# Designing a minibinder for a NifU-family SUF system FeS assembly protein

The target, a SUF system FeS assembly protein of the NifU family: MDMYQENILDHYKHPRNKGKIEGADFQHREPNPLCGDVVEIYVKMADGKVVDLKWEGSGCAISQASASILYENLLGKTEDELNVLNVEKVLELLQTEVNPARMKCATLGLVALQKALQGQK

The starting binder, 92 residues long: GPEGNETPDEAFTTAVRFQIFLQITLISDPRAKARAALELFSPEDAERFVRVVERAARRGDLASLTFTSPADQADAIELARNLRIELARRRQ

The two are predicted to dock like this:
């Protein structure tokens, strides 16, 4: 448990893949109105796979860390592999349970991705 | 001492560690939650959290420690209060 909290803390303090992509193939900004959290994802595809992924965001520790953790696991994945991601996979990657009252925070990055894919170019 | 000498970064990092705990715990009972926190955090970290939260609460400043909603602030204050009680009991 302490090791998993340290990983969440690390991703909050040192988020991976922060930034923007000009001309991203998929892009979406998703706010969480409950606490003002936000995640904006940018995805670039080549040869049917994710070749670059950037994101911007602000908010609570779990919302930002979960986005960082989820998104670093997406490089090299196909669109089909992205489309089957779900809440269970997010919790698996976090390696912890999440208070049900905070589940929207924990899944904000997933929802941003899902909506980006649905809004396709 | 009771004021402590944590740096701003140590205070912020301590607050974030306990915020993560509050966001993942399934325990609702406040005293059980504080006891569970003491299984995960050192007494020193818990004492720092108590000082940091009590100081921020007096100043109306908990949002700067990432407790932005009233519910998050209430949870932090409740945990700090119960941690103080549990830490005092263990010093006997």

The site combines a target helix running through Gln5, Glu6, Ile8, Leu9, Tyr12 and Lys13 with a patch around Ala61 and Ile62 and a loop bearing Asn99 and Arg102. The binder lays its first helix across this surface, while its fifth helix reaches target Arg102.

All structures and effects here are computed, and none has been confirmed by experiment. Each candidate makes replacements in the binder, building on the best design so far.

## Arg17→Tyr/Thr25→Gln

Arg17, in the binder's first helix, forms a salt bridge with target Glu6 and rests on Leu9, while binder loop residue Thr25 grazes target Asn99. What happens with tyrosine and glutamine in their places?

Prediction: The pair is severely damaging. No reliable pose emerges, so new contacts cannot be read. Losing the salt bridge is a plausible cause, though neither replacement is tested alone.

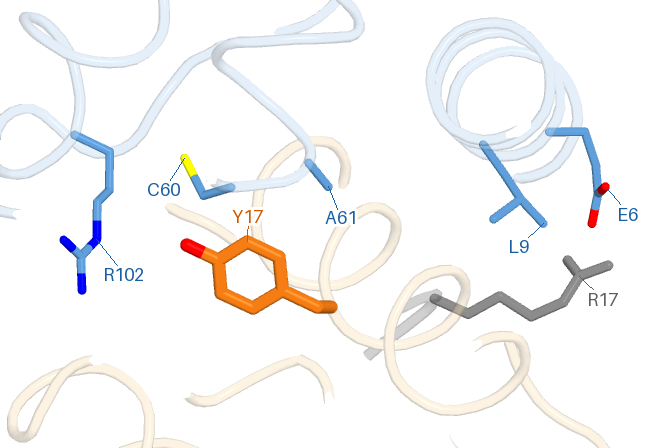
Arg17→Tyr laid onto the earlier pose, with the old side chain gray, the new one orange, and target residues including Glu6 and Leu9 blue. The close-ups each come from a single predicted structure, whose polar contacts are dashed; only those that persist from model to model count as bonds in the text.

## Phe12→Leu/Leu22→Arg

In the first helix, binder Phe12 lies against target Tyr12, and binder Leu22 just reaches target Asn99. How does the design fare with a smaller hydrophobe at 12 and a positive charge at 22?

Prediction: This candidate is damaging. Its placement on the target is uncertain, and contacts cannot tell us which replacement is responsible.

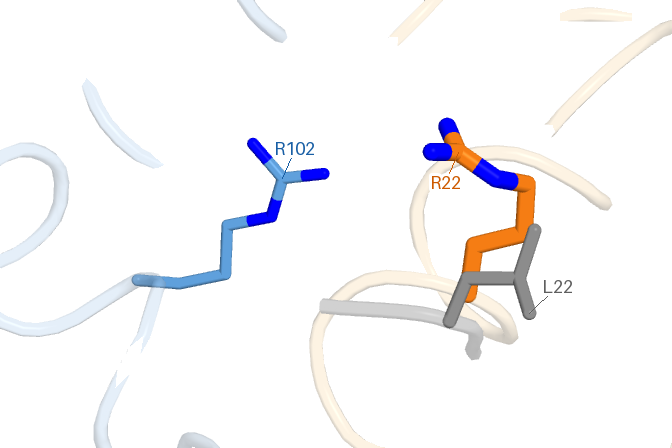
Leu22→Arg with target Arg102.

## Phe12→Tyr/Ile20→Phe

Binder Phe12 meets target Tyr12, and farther along the helix Ile20 nestles among target Gln5, Ile8, Leu9 and Ala61. What do an added hydroxyl and a new ring do?

Prediction: Together they are highly damaging, leaving no dependable pose. Phenylalanine may be too bulky for the space around position 20, although the hydroxyl could also contribute.

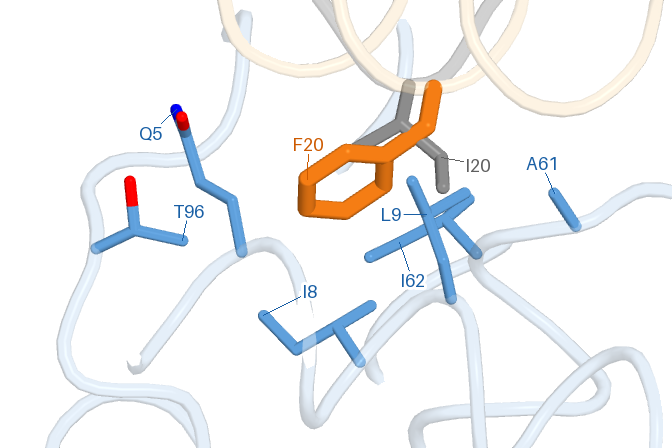
Ile20→Phe with target residues including Gln5, Ile8, Leu9 and Ala61.

## Ile20→Phe/Phe41→Ile

Suppose the same replacement of Ile20, beside target Ile8 and Leu9, comes with isoleucine for Phe41, a binder loop residue that skims target Gln5. What follows?

Prediction: The combination is damaging, and the binder again has no clear placement. Both candidates containing Phe20 lose ground, which suggests crowding there without isolating it.

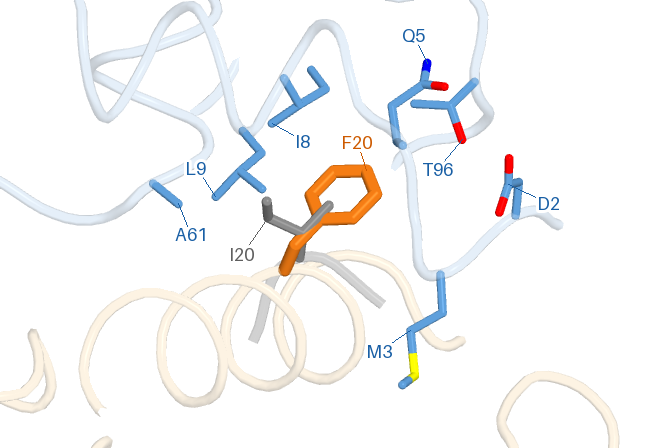
Ile20→Phe with target residues including Met3, Gln5, Ile8 and Leu9.

## Ile24→Ser

Ile24 ends the binder's first helix and leans on target Gln5. What does a small, polar serine do here?

Prediction: Serine is tolerated, with little net change, and is not kept. It only brushes target residues Thr96 to Asn99. Binder Leu22 and Leu26 gain contacts with target Asn99, and binder Thr66 hydrogen-bonds to the backbone of target Ala61, a residue that binder Ile20 now leaves. These shifts may offset one another.

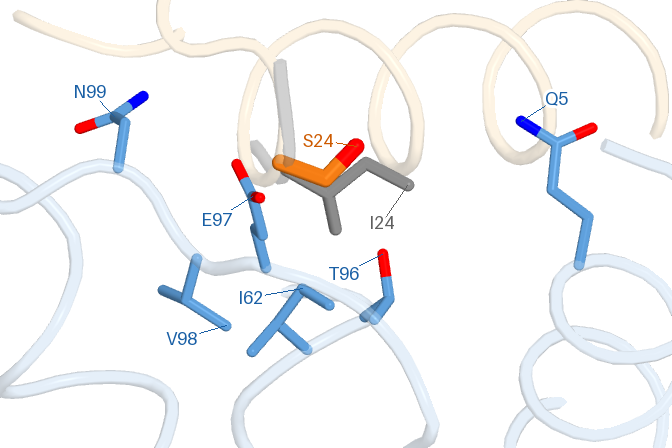
Ile24→Ser with target Gln5, Ile62 and Thr96 to Asn99.

## Asp9→Arg/Phe21→Leu

In the first helix, binder Asp9 forms a salt bridge with target Lys13, while binder Phe21 hardly meets target Gln5. What comes of reversing the charge and trading the ring for leucine?

Prediction: The effect is damaging, with no trustworthy pose. Arginine would face a like charge on target Lys13, a likely cost, but a role for Leu21 cannot be excluded.

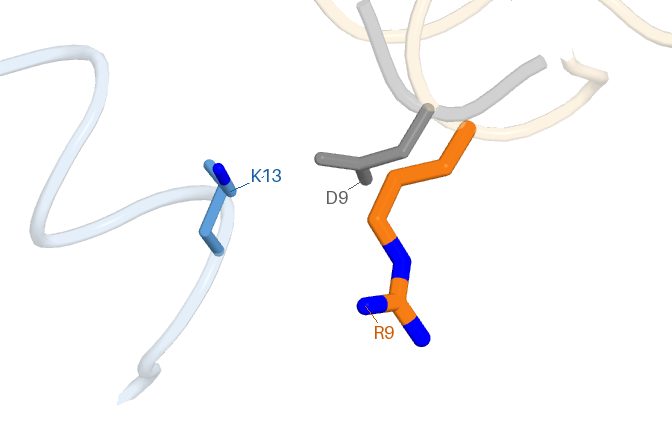
Asp9→Arg with target Lys13.

## Phe12→Leu

The ring of binder Phe12 rests against target Tyr12. What if leucine replaces it and nothing else changes?

Prediction: Leucine is advantageous, and this becomes the best design so far. Leu12 has no steady target contact, and packing against target Ala61 passes from binder Ile20 to Gln19. The helix may settle differently, though the contacts do not clearly explain the gain. The earlier damage from Phe12→Leu/Leu22→Arg now points toward Arg22.

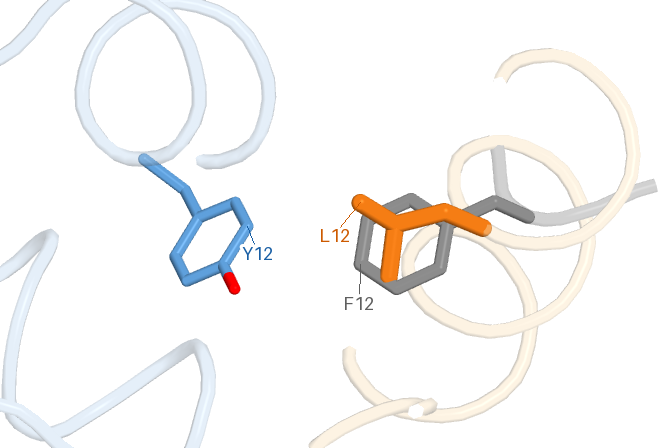
Phe12→Leu with target Tyr12.

## Gln19→Ile/Phe41→Met

Gln19, in the binder's first helix, now sits against target Ala61 and hydrogen-bonds to its backbone; binder Phe41 grazes target Gln5. How do isoleucine and methionine compare?

Prediction: They are damaging. Ile19 scarcely reaches target Ala61 and Met41 stays peripheral, although binder Thr13 gains contact with target Leu9. Isoleucine's side chain cannot hydrogen-bond, which may account for the pair's cost.

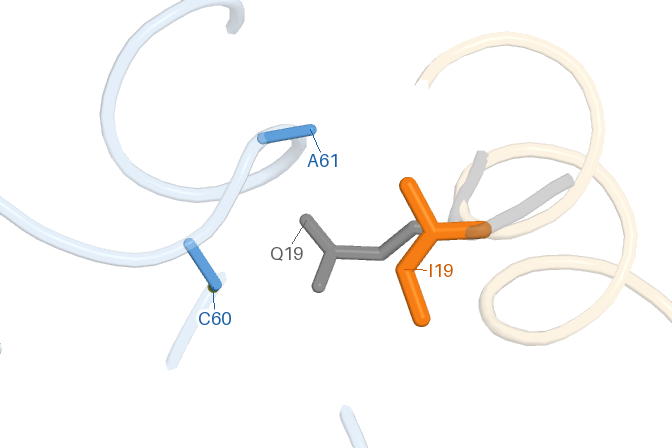
Gln19→Ile with target Cys60 and Ala61.

## Phe21→Tyr/Ala71→Lys

Binder Phe21 lightly touches target Gln5, as Ala71 in the fifth helix does target Arg102. Where do a hydroxyl and a positive charge leave the design?

Prediction: The pair is tolerated, leaving it about level, and is not carried forward. Tyr21 packs against target Tyr4, while Lys71 lies near the like charge of target Arg102. New packing may balance repulsion, or both effects may be small.

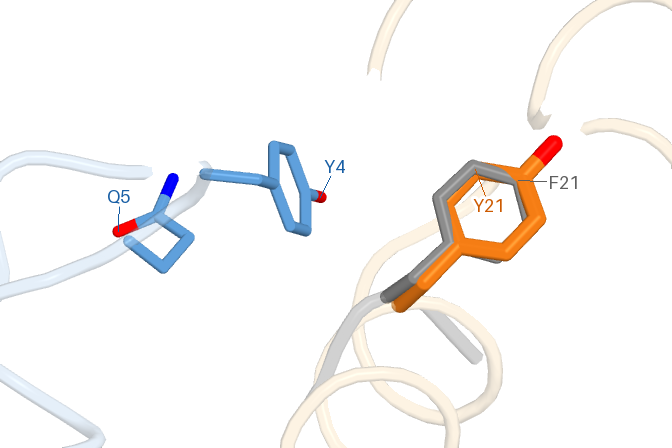
Phe21→Tyr with target Tyr4 and Gln5.

## Leu22→Met/Thr66→Lys

Binder Leu22 skims target Asn99, and Thr66, in a binder loop, presses against target Tyr12. What happens when both become longer and more flexible?

Prediction: The result is damaging. Met22 remains marginal, Lys66 keeps only a faint contact with target Tyr12, and binder Gln19 stops packing against target Ala61. Losing threonine's compact fit is one possible explanation.

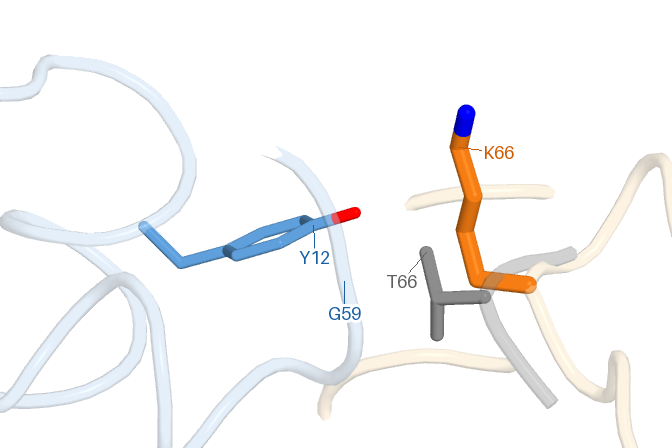
Thr66→Lys with target Tyr12 and Gly59.

## Gln23→Lys/Ile24→Ser

Near the first helix's end, binder Gln23 contacts target Cys60, Ile62 and Arg102, hydrogen-bonds to the Ile62 backbone, and pairs backbone to backbone with Asn99. Binder Ile24 rests on target Gln5. What do lysine and serine bring?

Prediction: This pair is advantageous, and both are kept. Lys23 retains the packing and the Asn99 bond, but loses the Ile62 bond and nears Arg102's positive charge. Binder Leu12, Thr13 and Val16 gain packing on target Tyr12, Leu9 and Ala61 respectively, while binder Gln19 and Ile20 shed some. A reseated helix may outweigh the repulsion. Since Ser24 alone was neutral earlier, Lys23 or the combination probably matters.

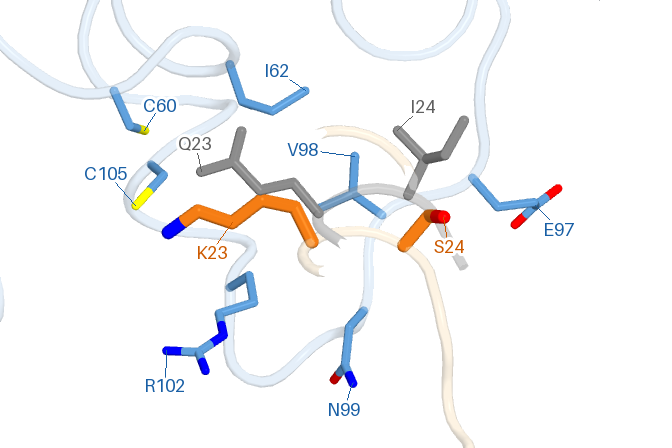
Gln23→Lys/Ile24→Ser with target residues including Cys60, Ile62, Asn99 and Arg102.

## Thr66→Gly

Binder Thr66 now touches target Tyr12 and hydrogen-bonds to the backbone of target Ala61. How does the loop respond to glycine?

Prediction: Glycine is severely damaging. It makes only glancing contact with target Tyr12, Gly59, Cys60 and Ala61. The lost packing and hydrogen bond probably explain this, perhaps along with a floppier loop.

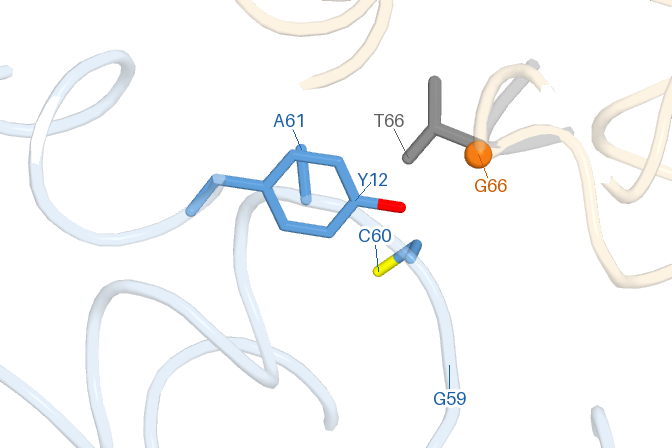
Thr66→Gly with target Tyr12, Gly59, Cys60 and Ala61.

## Ala32→Glu/Ala71→Glu

Neither Ala32, in the binder's second helix, nor Ala71, in its fifth, now contacts the target consistently. What if both become glutamate?

Prediction: The change is advantageous, and both join the best design so far. Glu71 lies against target Arg102 and forms a salt bridge with it, while Glu32 finds no steady partner. The charge pairing is the likelier cause, though no candidate separates the two.

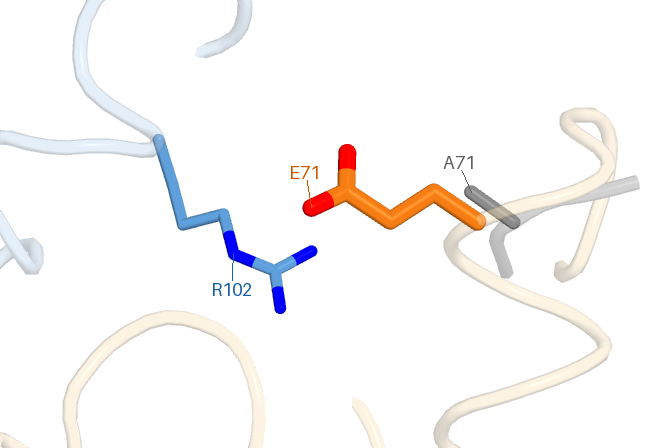
Ala71→Glu with target Arg102.

## Glu71→Lys/Asp72→Lys

Binder Glu71 pairs with target Arg102, and its neighbor Asp72 brushes target Cys60 and Arg102. What do lysines at both positions do?

Prediction: They are strongly damaging, and no reliable pose remains. Attraction to Arg102 has presumably become repulsion. Lys71 was tolerated earlier, but that candidate had no Glu71 bridge to lose and kept Asp72.

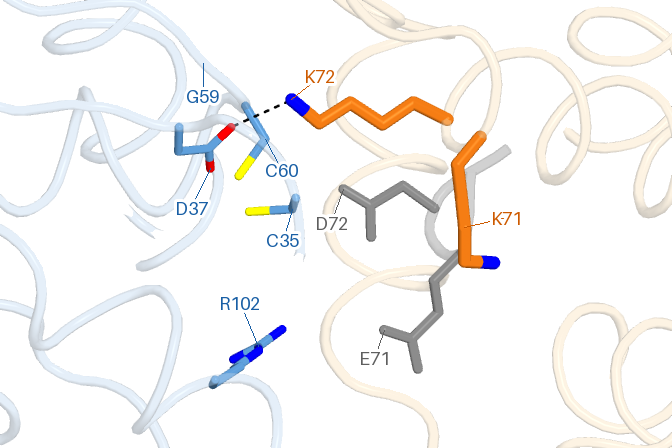
Glu71→Lys/Asp72→Lys with target residues including Asp37, Cys60 and Arg102.

## Ser69→Leu

Ser69, in a binder loop, sits against target Cys35. How does a larger, hydrophobic side chain fare there?

Prediction: Leucine is very damaging. It still packs against Cys35, so the contacts do not explain the loss. Its bulk might disturb the loop or suit the polar surroundings poorly.

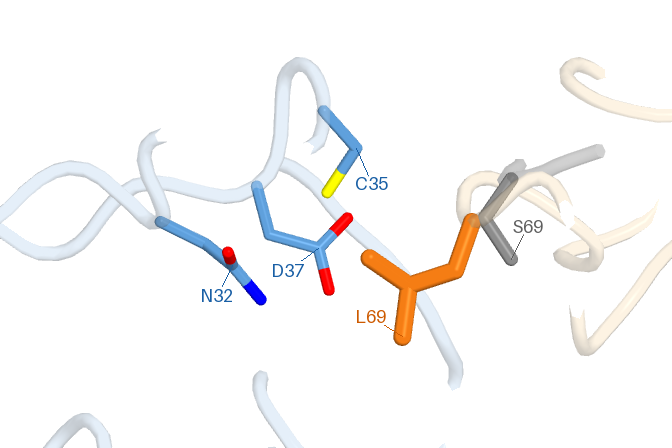
Ser69→Leu with target Asn32, Cys35 and Asp37.

## Ile20→Val

Binder Ile20 now rests on target Gln5 and Ile8. Does shortening it by one carbon matter?

Prediction: Valine is tolerated and essentially neutral, so isoleucine stays. Val20 touches the same target residues, suggesting that either branched side chain fills this space adequately.

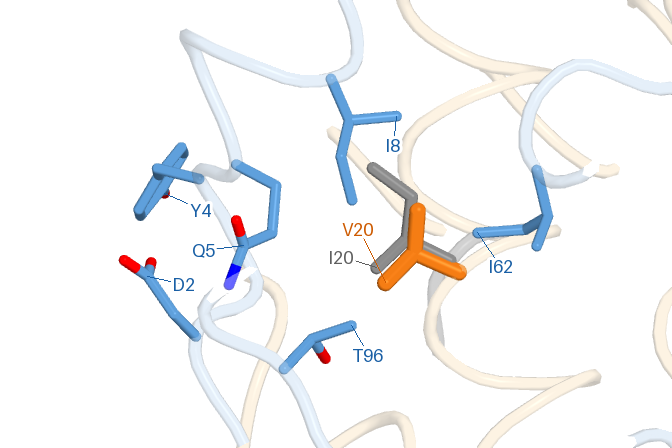
Ile20→Val with target residues including Gln5, Ile8 and Ile62.

## Pro2→Glu/Lys23→Phe

Pro2, in the binder's opening loop, has no steady target contact. Binder Lys23 lies against target Ile62, Arg102 and Cys105 and shares a backbone hydrogen bond with Asn99. What follows from glutamate and phenylalanine?

Prediction: This candidate is tolerated, making no clear difference, and is set aside. Glu2 has no steady partner. Phe23 keeps the backbone bond and contacts target Ile62, Leu94, Val98, Arg102 and Ala106. Binder Arg17, Gln19 and Thr66 gain packing while Leu26 and Glu71 lose some, possibly an even exchange.

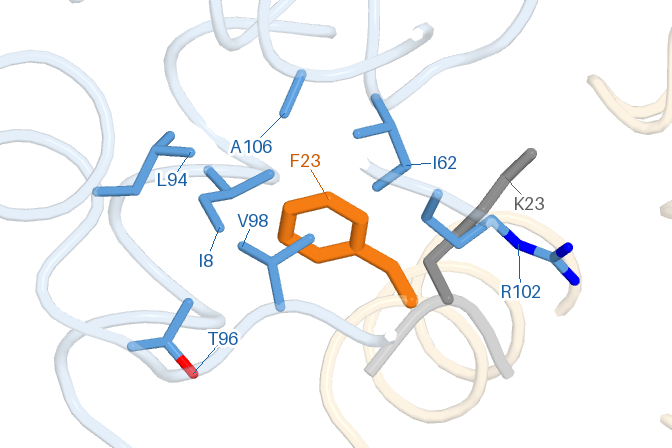
Lys23→Phe with target residues including Ile62, Leu94, Val98, Arg102 and Ala106.

## Lys23→Phe/Thr66→Gly

Binder Lys23 contacts target Ile62, Arg102 and Cys105, while binder Thr66 engages target Tyr12 and Ala61. How do phenylalanine and glycine behave together?

Prediction: The pairing is damaging. Phe23 preserves lysine's contacts, including the backbone bond to target Asn99, but Gly66 only grazes the target. Given its effect alone, glycine is the probable cause.

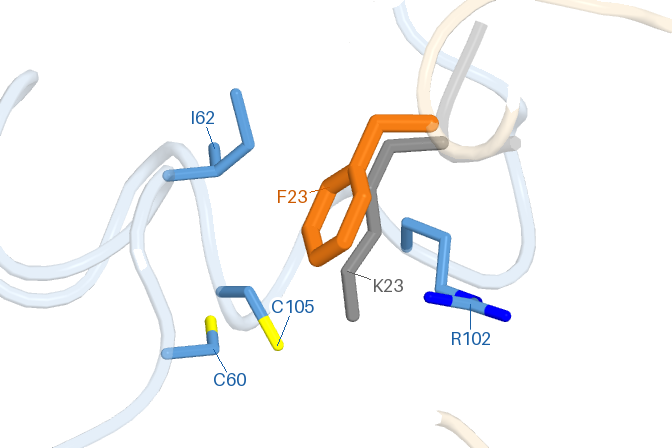
Lys23→Phe with target Cys60, Ile62, Arg102 and Cys105.

## The resulting design and what the target wants

The overall best design carries Phe12→Leu/Gln23→Lys/Ile24→Ser/Ala32→Glu/Ala71→Glu. Together these are predicted to be highly advantageous over the start, with a confidently modelled interface.

Its sequence: GPEGNETPDEALTTAVRFQIFLKSTLISDPREKARAALELFSPEDAERFVRVVERAARRGDLASLTFTSPEDQADAIELARNLRIELARRRQ

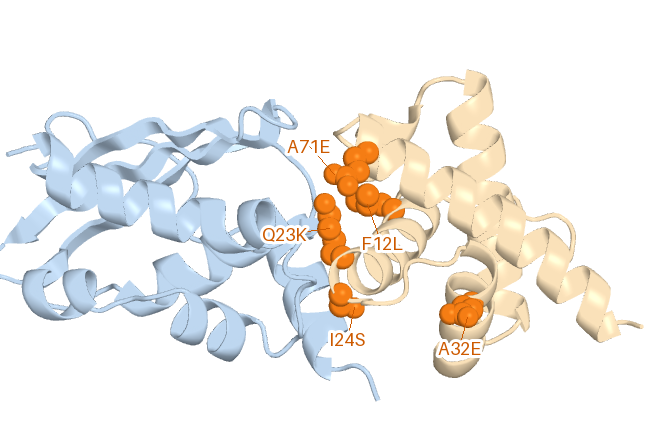
The final complex, with the target pale blue, the binder pale orange and side chains that differ from the start as orange spheres.

Along the binder's first helix, the predictions favor modest hydrophobic side chains: leucine at 12 against target Tyr12, valine at 16 against target Leu9, and isoleucine or valine at 20 against target Gln5 and Ile8. Polar contacts accompany them, with binder Asp9 and Thr13 meeting target Lys13, binder Arg17 meeting target Glu6, and binder Gln19 bonding to the backbone of target Ala61. Position 23 accepts lysine or phenylalanine, both packing against target Ile62 and Arg102 while the backbone bonds to Asn99.

Farther along the binder, they favor small polar loop residues: Thr66 against target Tyr12 and Ala61, Thr68 bonding to target Asp37 and Cys60, and Ser69 beside target Cys35. Acidic side chains on the fifth helix, Glu71 and Asp75, complement target Arg102.

The clearest things to avoid are glycine at 66 and leucine at 69. On the evidence of paired replacements, the predictions also disfavor phenylalanine at 20, arginine at 22, lysines at both 71 and 72, and giving up the polar contacts at 9, 17 and 19.